The target is a DUF1934 domain-containing protein from Holdemania.

Target sequence: MISKPKQVRVVRTDLNTGQTECLCECACEVAGGNQLFYTETGPDRCPVRVEIQSQSITIQRQGEAVTTMFLVLHQRSVSRIQTEFGVFEIGNLTTLLEQTEDCWRVAYEIGEPGQPSDRFQIEWFFKEAEA

Starting nanobody (VHH), numbered sequentially along the chain: EVQLVESGGGLVQPGGSLRLSCAASGFTFSNSLMSWVRQAPGKGLEWVATISPGSGSTYYVDSVKGRFTISRDNAKKSLYLQMNSLRAEDTAVYYCARNNFKLLGYSDDNGKNHRGQGTLVTVSS

The two are predicted to dock like this:
Amino acid sequence: MISKPKQVRVVRTDLNTGQTECLCECACEVAGGNQLFYTETGPDRCPVRVEIQSQSITIQRQGEAVTTMFLVLHQRSVSRIQTEFGVFEIGNLTTLLEQTEDCWRVAYEIGEPGQPSDRFQIEWFFKEAEA
Amino acid sequence: EVQLVESGGGLVQPGGSLRLSCAASGFTFSNSLMSWVRQAPGKGLEWVATISPGSGSTYYVDSVKGRFTISRDNAKKSLYLQMNSLRAEDTAVYYCARNNFKLLGYSDDNGKNHRGQGTLVTVSS
Repeated sequence: MISKPKQVRVVRTDLNTGQTECLCECACEVAGGNQLFYTETGPDRCPVRVEIQSQSITIQRQGEAVTTMFLVLHQRSVSRIQTEFGVFEIGNLTTLLEQTEDCWRVAYEIGEPGQPSDRFQIEWFFKEAEA
Repeated sequence: EVQLVESGGGLVQPGGSLRLSCAASGFTFSNSLMSWVRQAPGKGLEWVATISPGSGSTYYVDSVKGRFTISRDNAKKSLYLQMNSLRAEDTAVYYCARNNFKLLGYSDDNGKNHRGQGTLVTVSS
């Protein structure tokens, strides 16, 4: 069914430095309790689709490069980047995946196990839209 | 403002080597995925190589694996491409590029891809 109007605030944290960035705050739709759709605000206006499961999350952002992240809790997996210059894959390790009514959260590393890695977290904070 | 300035191109014989450099400014270089892309005469842009900011993860198109090495110096805000065993097919304008990889956690200033003006590499006997 059509859910009530919602707003999502999307926050990315660099877990190595602690710096956070709000990626967008915009209207969204949640279908079936586990599928999220929104279009980023600002100049990009990129459609984003997120599907969360108990042990995995898939994130697709349709910008100039189409990025598909497939993240499986405690497993290595690949993110696929489709550019006008070709397609390549970047390996990742998912270290945290949580879903509550008000927040979806995923943390991941890019790099080899036991070596220095880039570490990030994305959080989707939900609230009902207000007038 | 984002600026990327390539240098080091030139004329070289098959089998020779060149090292390309890219000076970057106007963004946080140490947080960015950086790439080299090239455009051969009469062709579209082709991705060549990408390097991660912190861990040194590198990715190459198959045609250059084993011959080209991408590297960076974050203190100097510089990106490099060492090109060895050059072939006529490597003739192209080479661009230093910063691509929008926002979901991977790398910087995305104003949501646009950026590339420099390019440096010409000609491989000819």

All structures and binding outcomes described here were predicted by a computational model, and none was measured in an experiment.

## Candidate 1: K102->S

In the binder's CDR3, K102 lay against target L23 and R61 and made a backbone hydrogen bond to R12. Its charge had mixed company, forming a salt bridge with target E40 while sitting near the positive R61.

With serine there, predicted binding was essentially unchanged, and the starting design remained the incumbent. S102 only grazed target R12. Losing an attraction and a repulsion together may have roughly balanced out.

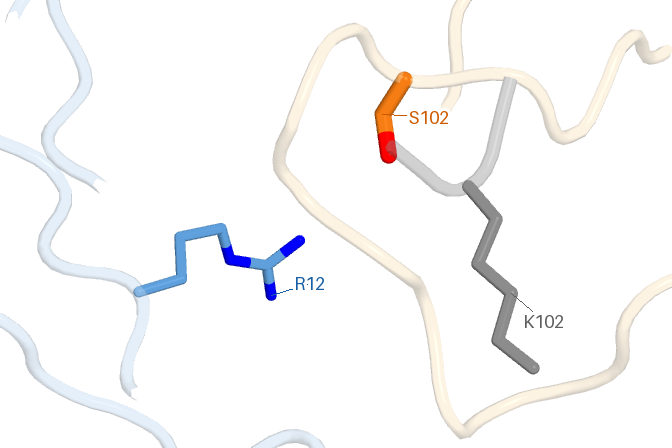
K102->S beside target R12, with the old binder overlaid on the new pose, the old side chain gray, the new one orange and the target blue. Only one of the repeated predictions is pictured each time, with dashes for its possible hydrogen bonds; some don't hold up in repeat predictions, and the text doesn't count them.

## Candidate 2: Y59->A + K112->V

Binder Y59, in CDR2, rested on target I90, while K112, in CDR3, brushed target D44 and E64. The double replacement ranked level with the incumbent and was set aside. A59 made only faint contact with target E89, as did V112 with E64. Neither original side chain seemed essential in this background.

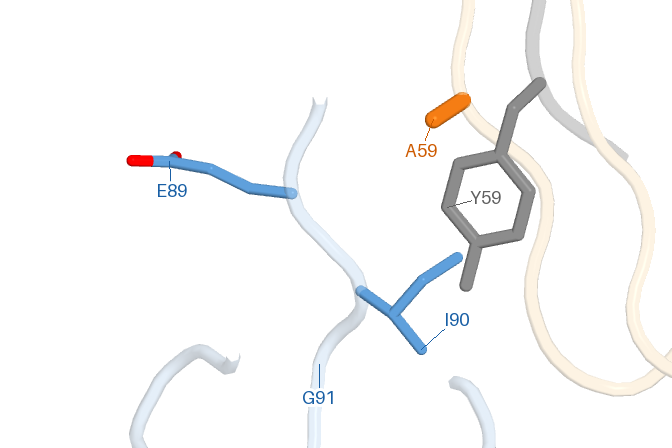
Y59->A with target E89, I90 and G91.

## Candidate 3: Y106->F

This replacement removed the hydroxyl from CDR3's Y106, which sat against target I110, D118 and F120 and hydrogen-bonded to D118. The candidate ranked about the same, so the tyrosine stayed.

F106 gave up those contacts and only skimmed target R12. Meanwhile binder G54 gained a backbone hydrogen bond to target D118, which may have compensated.

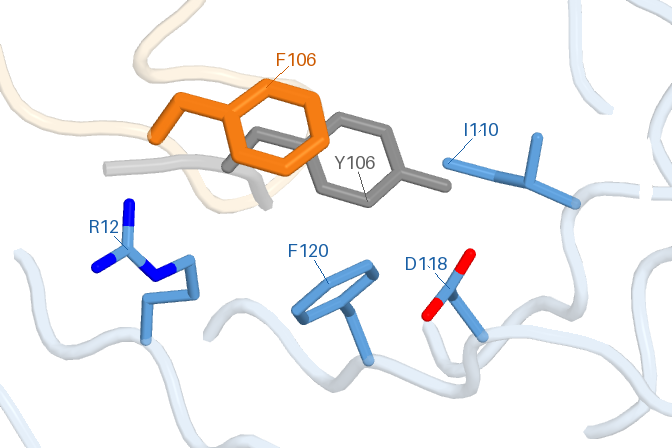
Y106->F among target R12, I110, D118 and F120.

## Candidate 4: Y106->K

The same tyrosine, with its ring on target I110 and F120, was next exchanged for a flexible, charged lysine. Predicted binding held steady, and the incumbent stood.

The pose shifted, with K106 lying along target R12 and hydrogen-bonding to Q19. Binder R115 gained a salt bridge with target E84, and CDR2 added hydrogen bonds, while binder K102 and L103 lost some packing. The binder appears to have traded one set of contacts for a comparable one.

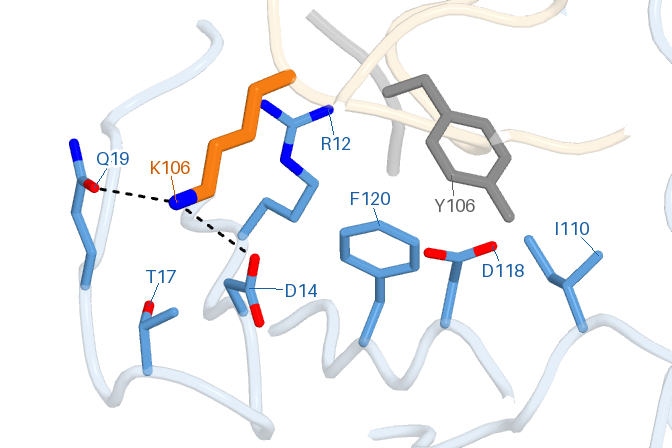
Y106->K with target residues including R12, Q19, I110, D118 and F120.

## Candidate 5: N100->S

N100, in CDR3, had only glancing contact with target R61 and A65. Serine ranked neither higher nor lower and was not kept. It brushed the same two residues, suggesting that the asparagine's amide had contributed little.

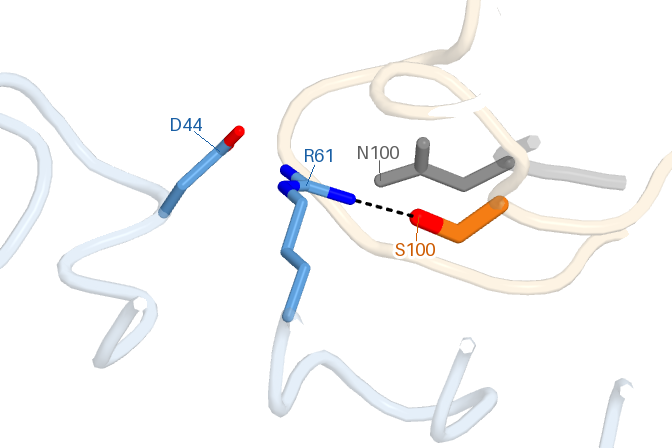
N100->S near target D44 and R61.

## Candidate 6: N99->I

The neighboring CDR3 residue, the polar N99, scarcely reached target F85. Replacing it with isoleucine was predicted to improve binding, and this candidate became the incumbent.

I99 nestled against both F85 and F88 of the target. Binder L104 also reached target I90, and binder N113 exchanged its hydrogen bond to E64 for contact with F85, although binder W47 lost its packing on that ring. Isoleucine is close to asparagine in size, so the likely benefit was chemical: it can cover aromatic rings without burying an amide that needs hydrogen-bond partners.

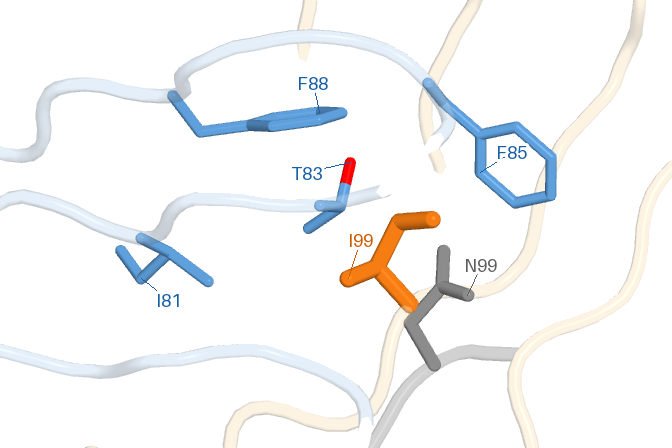
N99->I facing target I81, T83, F85 and F88.

## Candidate 7: K102->D

Aspartate reversed the charge of binder K102, which now lay against target R61 and retained its backbone hydrogen bond to R12. The candidate ranked worse and was dropped.

D102 kept the backbone bond and formed a salt bridge with target R61, but it also brought negative charge close to E40. Elsewhere, binder L104 came off target I81 and I90, and binder Y59 lost a hydrogen bond to target G111. Since serine had been tolerated earlier, the acid and the accompanying losses are likelier causes than the absence of lysine.

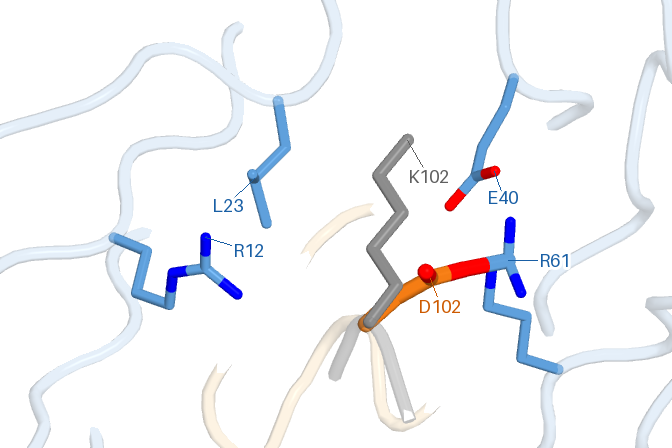
K102->D with target R12, L23, E40 and R61.

## Candidate 8: S52->L + N100->A

Two polar binder residues became nonpolar: S52 in CDR2, which just reached target D118, and N100 in CDR3, which grazed R61 and A65. The pair ranked higher, and both replacements were carried forward.

The new side chains made only light contact, L52 with target I90, I110 and D118, and A100 with A65. Around them, binder T50 settled on target F88, I99 on T83 and K112 on E64, while CDR3 lost packing on target F88 and T67. The gain may have come from this resettling, and it cannot be assigned to either replacement alone.

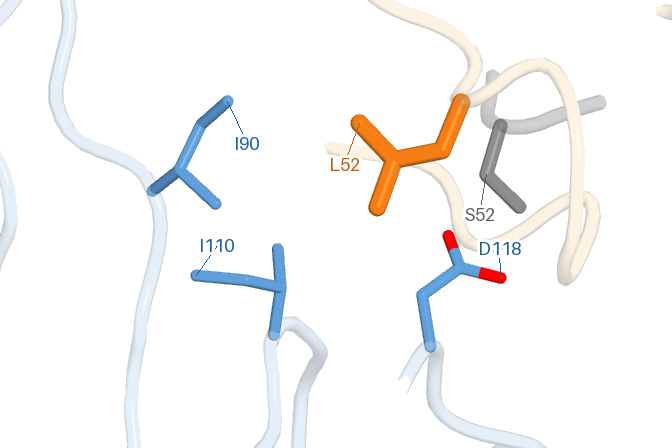
S52->L near target I90, I110 and D118.

## Candidate 9: G105->I

A branched side chain was added at CDR3's G105, which lay just within reach of target R12 and F120. This made no real difference to predicted binding, and glycine was retained. I105 leaned on target F120 and made a backbone hydrogen bond to R12. The contacts do not explain why these additions brought no benefit.

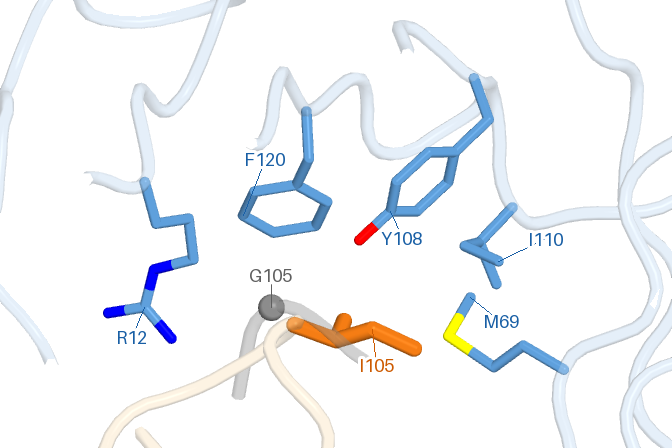
G105->I with target R12, M69, Y108, I110 and F120.

## Candidate 10: L33->P + N110->D

Binder L33, in CDR1, skimmed target F88 and I90, and N110, in CDR3, was at the fringe of target D44. With both replaced, the candidate was expected to be a stronger binder and took over as incumbent.

P33 had no persistent target contact, and D110 remained marginal. However, binder G54 gained a backbone hydrogen bond to target D118, S57 met G111, and I99 returned to F88. Binder T50 left F88, and L103 lost a backbone bond to target Y108. An indirect effect on loop shape is plausible, though the two replacements were not tested separately.

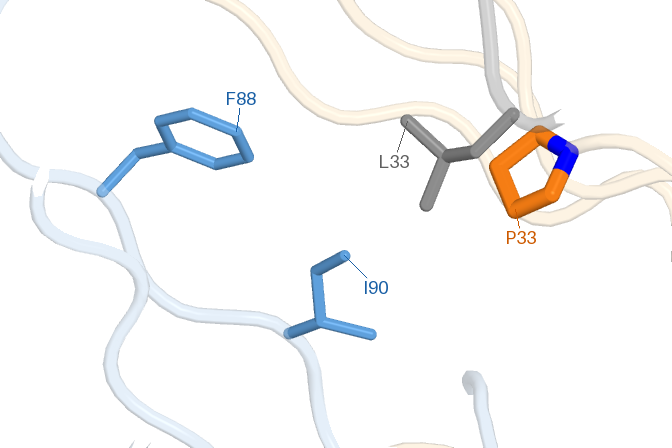
L33->P near target F88 and I90.

## Candidate 11: F101->T

CDR3's F101 pressed its ring against a hydrophobic patch formed by target I81, F88 and I90. The much smaller threonine ranked better and joined the incumbent.

T101 only brushed target T67 and I81. Binder T50 regained its contact with target F88, while L104 lost its own with I81. These changes do not readily account for the result. Perhaps the phenylalanine had crowded a patch that neighboring binder residues could cover more comfortably.

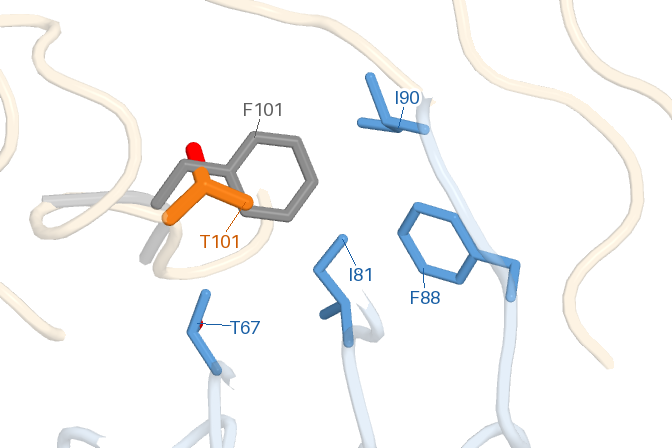
F101->T with target T67, I81, F88 and I90.

## Candidate 12: G54->R + T101->G

In CDR2, G54 held target D118 through a backbone hydrogen bond, while CDR3's T101 lightly touched T67 and I81. Replacing both left predicted binding about where it was, and neither replacement was kept.

R54 preserved the backbone bond and added a salt bridge with target D14 and a hydrogen bond to N16. G101 made no lasting contact. The new polar bonds may have barely repaid the cost of displacing water, or the two replacements may have offset each other.

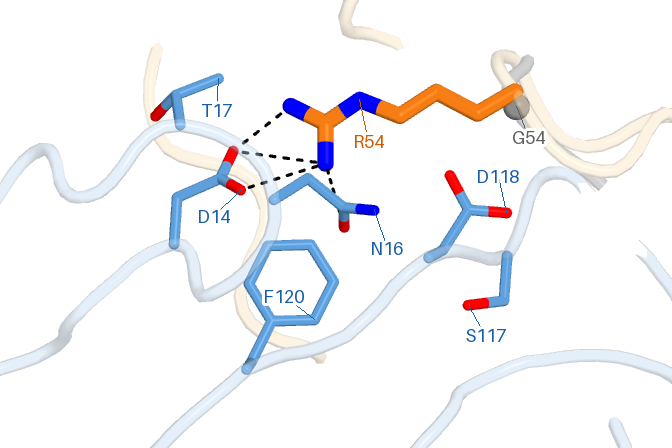
G54->R with target residues including D14, N16 and D118.

## Candidate 13: G54->N

Binder G54, with its backbone bond to target D118, was then replaced on its own. Asparagine ranked alongside the incumbent without displacing it. N54 lay against D118 and hydrogen-bonded to it, but binder S55 lost its backbone bond to that aspartate, and I99 left target T83. This looked like an exchange of partners with little net gain.

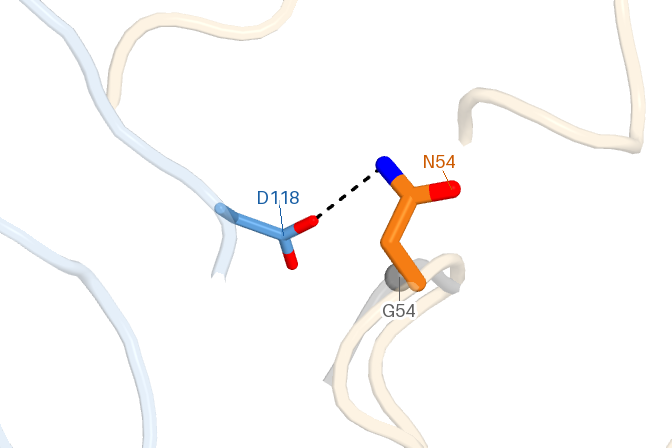
G54->N beside target D118.

## Candidate 14: Y59->N

By now CDR2's Y59 rested on target I90 and E112, with hydrogen bonds to E112 and the backbone of G91. Asparagine was predicted to impair binding, so the tyrosine stayed.

N59 kept only a contact with target E112. In the binder framework, V37 moved from target F85 to F88, and W47 lost its packing and backbone bond with F85. Losing the tyrosine's contacts probably mattered. Alanine had been tolerated in candidate 2, but alongside another replacement and when Y59 was less engaged.

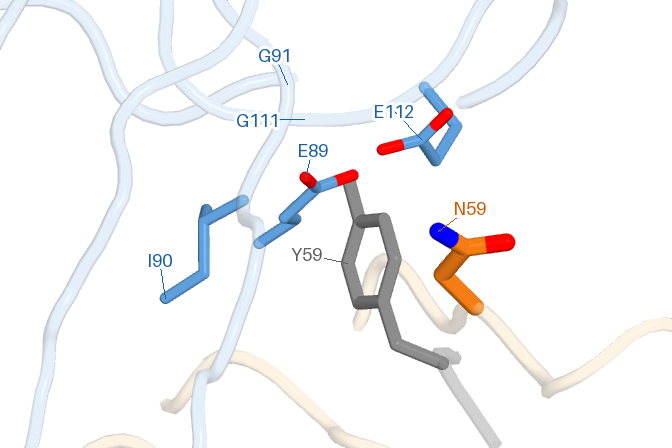
Y59->N with target E89, I90, G91, G111 and E112.

## Candidate 15: L52->T + Y59->F

Both replacements fell in CDR2, where L52 now sat firmly on target I90 and I110, and Y59 covered I90 while hydrogen-bonding to G91 and E112. Predicted binding was about the same, leaving the incumbent in place.

T52 hydrogen-bonded to target D118, and F59 spread over I90, G91, I110 and G111. Binder W47 again lost its hold on target F85, so that loss alone seems insufficient to explain candidate 14. The ring at position 59 may matter more than its hydroxyl, although T52 could have compensated.

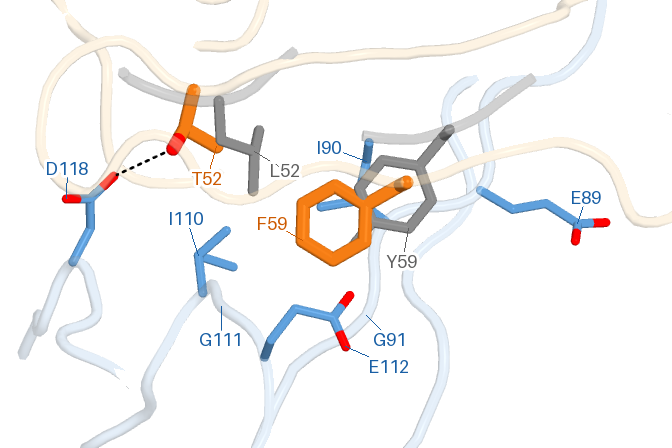
L52->T + Y59->F with target residues including I90, G91, I110, G111 and D118.

## Candidate 16: L52->F + S55->L

Two CDR2 side chains were enlarged: L52, which lay on target I90 and I110, and S55, which made a backbone hydrogen bond to D118. This candidate ranked far lower and was discarded.

F52 contacted the same isoleucines, while L55 lay on target P116 and S117 without the bond to D118. Binder T50 slid from target F88 to I90, and W47 came away from F85. The added bulk may have forced a poorer fit, but the contacts alone do not explain so large a drop, and either replacement could be responsible.

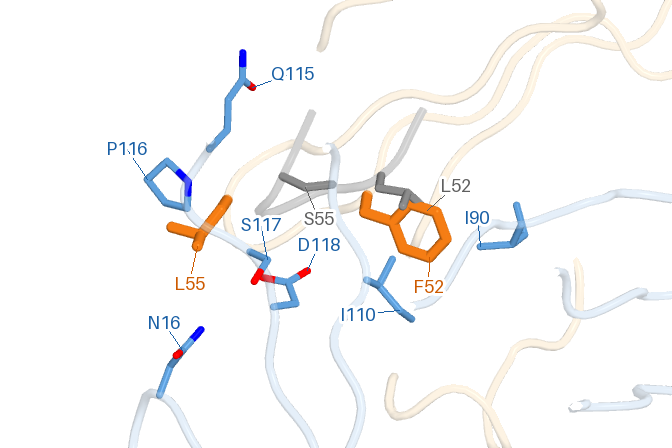
L52->F + S55->L with target residues including I90, I110, P116, S117 and D118.

## The final design and what the predictions favor

The best design overall was candidate 11, carrying L33->P + S52->L + N99->I + N100->A + F101->T + N110->D. It ranked far better than the start, and its interface was predicted with confidence.

Final sequence: EVQLVESGGGLVQPGGSLRLSCAASGFTFSNSPMSWVRQAPGKGLEWVATILPGSGSTYYVDSVKGRFTISRDNAKKSLYLQMNSLRAEDTAVYYCARIATKLLGYSDDDGKNHRGQGTLVTVSS

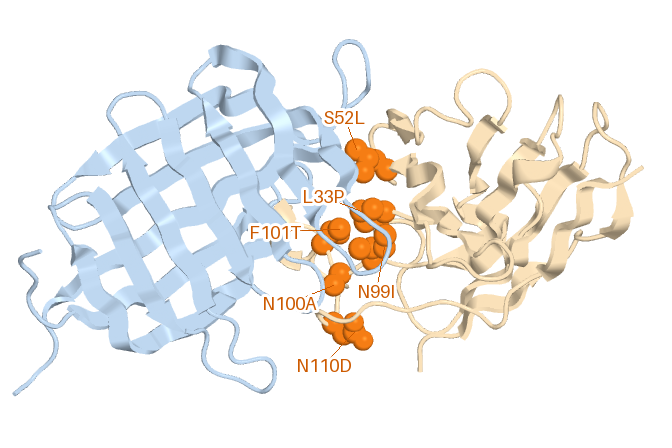
The final complex, with the target pale blue, the binder pale orange and the side chains that differ from the start as orange spheres.

The predictions favored well-fitted hydrophobic cover for target F85 and F88, supplied by binder V37, L45, W47, T50 and I99. At position 99, isoleucine was preferred to asparagine in a direct comparison. Binder L103 and L104 covered the area around target M69, though neither was varied. Over target I90 and I110, leucine at binder position 52 and an aromatic ring at 59 served well, with threonine at 52 tolerated alongside F59.

Much of the polar anchoring used backbone hydrogen bonds, linking binder G54 and S55 to target D118, K102 and G105 to R12, L104 to Y108, and N113 to E64. Binder Y106 covered target I110 and F120 but was replaceable in the starting design. Threonine was favored over phenylalanine at binder position 101, whereas P33, A100 and D110 were supported only as members of pairs.

The predictions argued against aspartate at binder position 102, asparagine in place of a well-seated Y59, and extra bulk at 52 and 55 together. Candidates with added contacts at 54 or 105 ranked no higher, so the fit of the whole surface appeared to count for more than any one extra bond.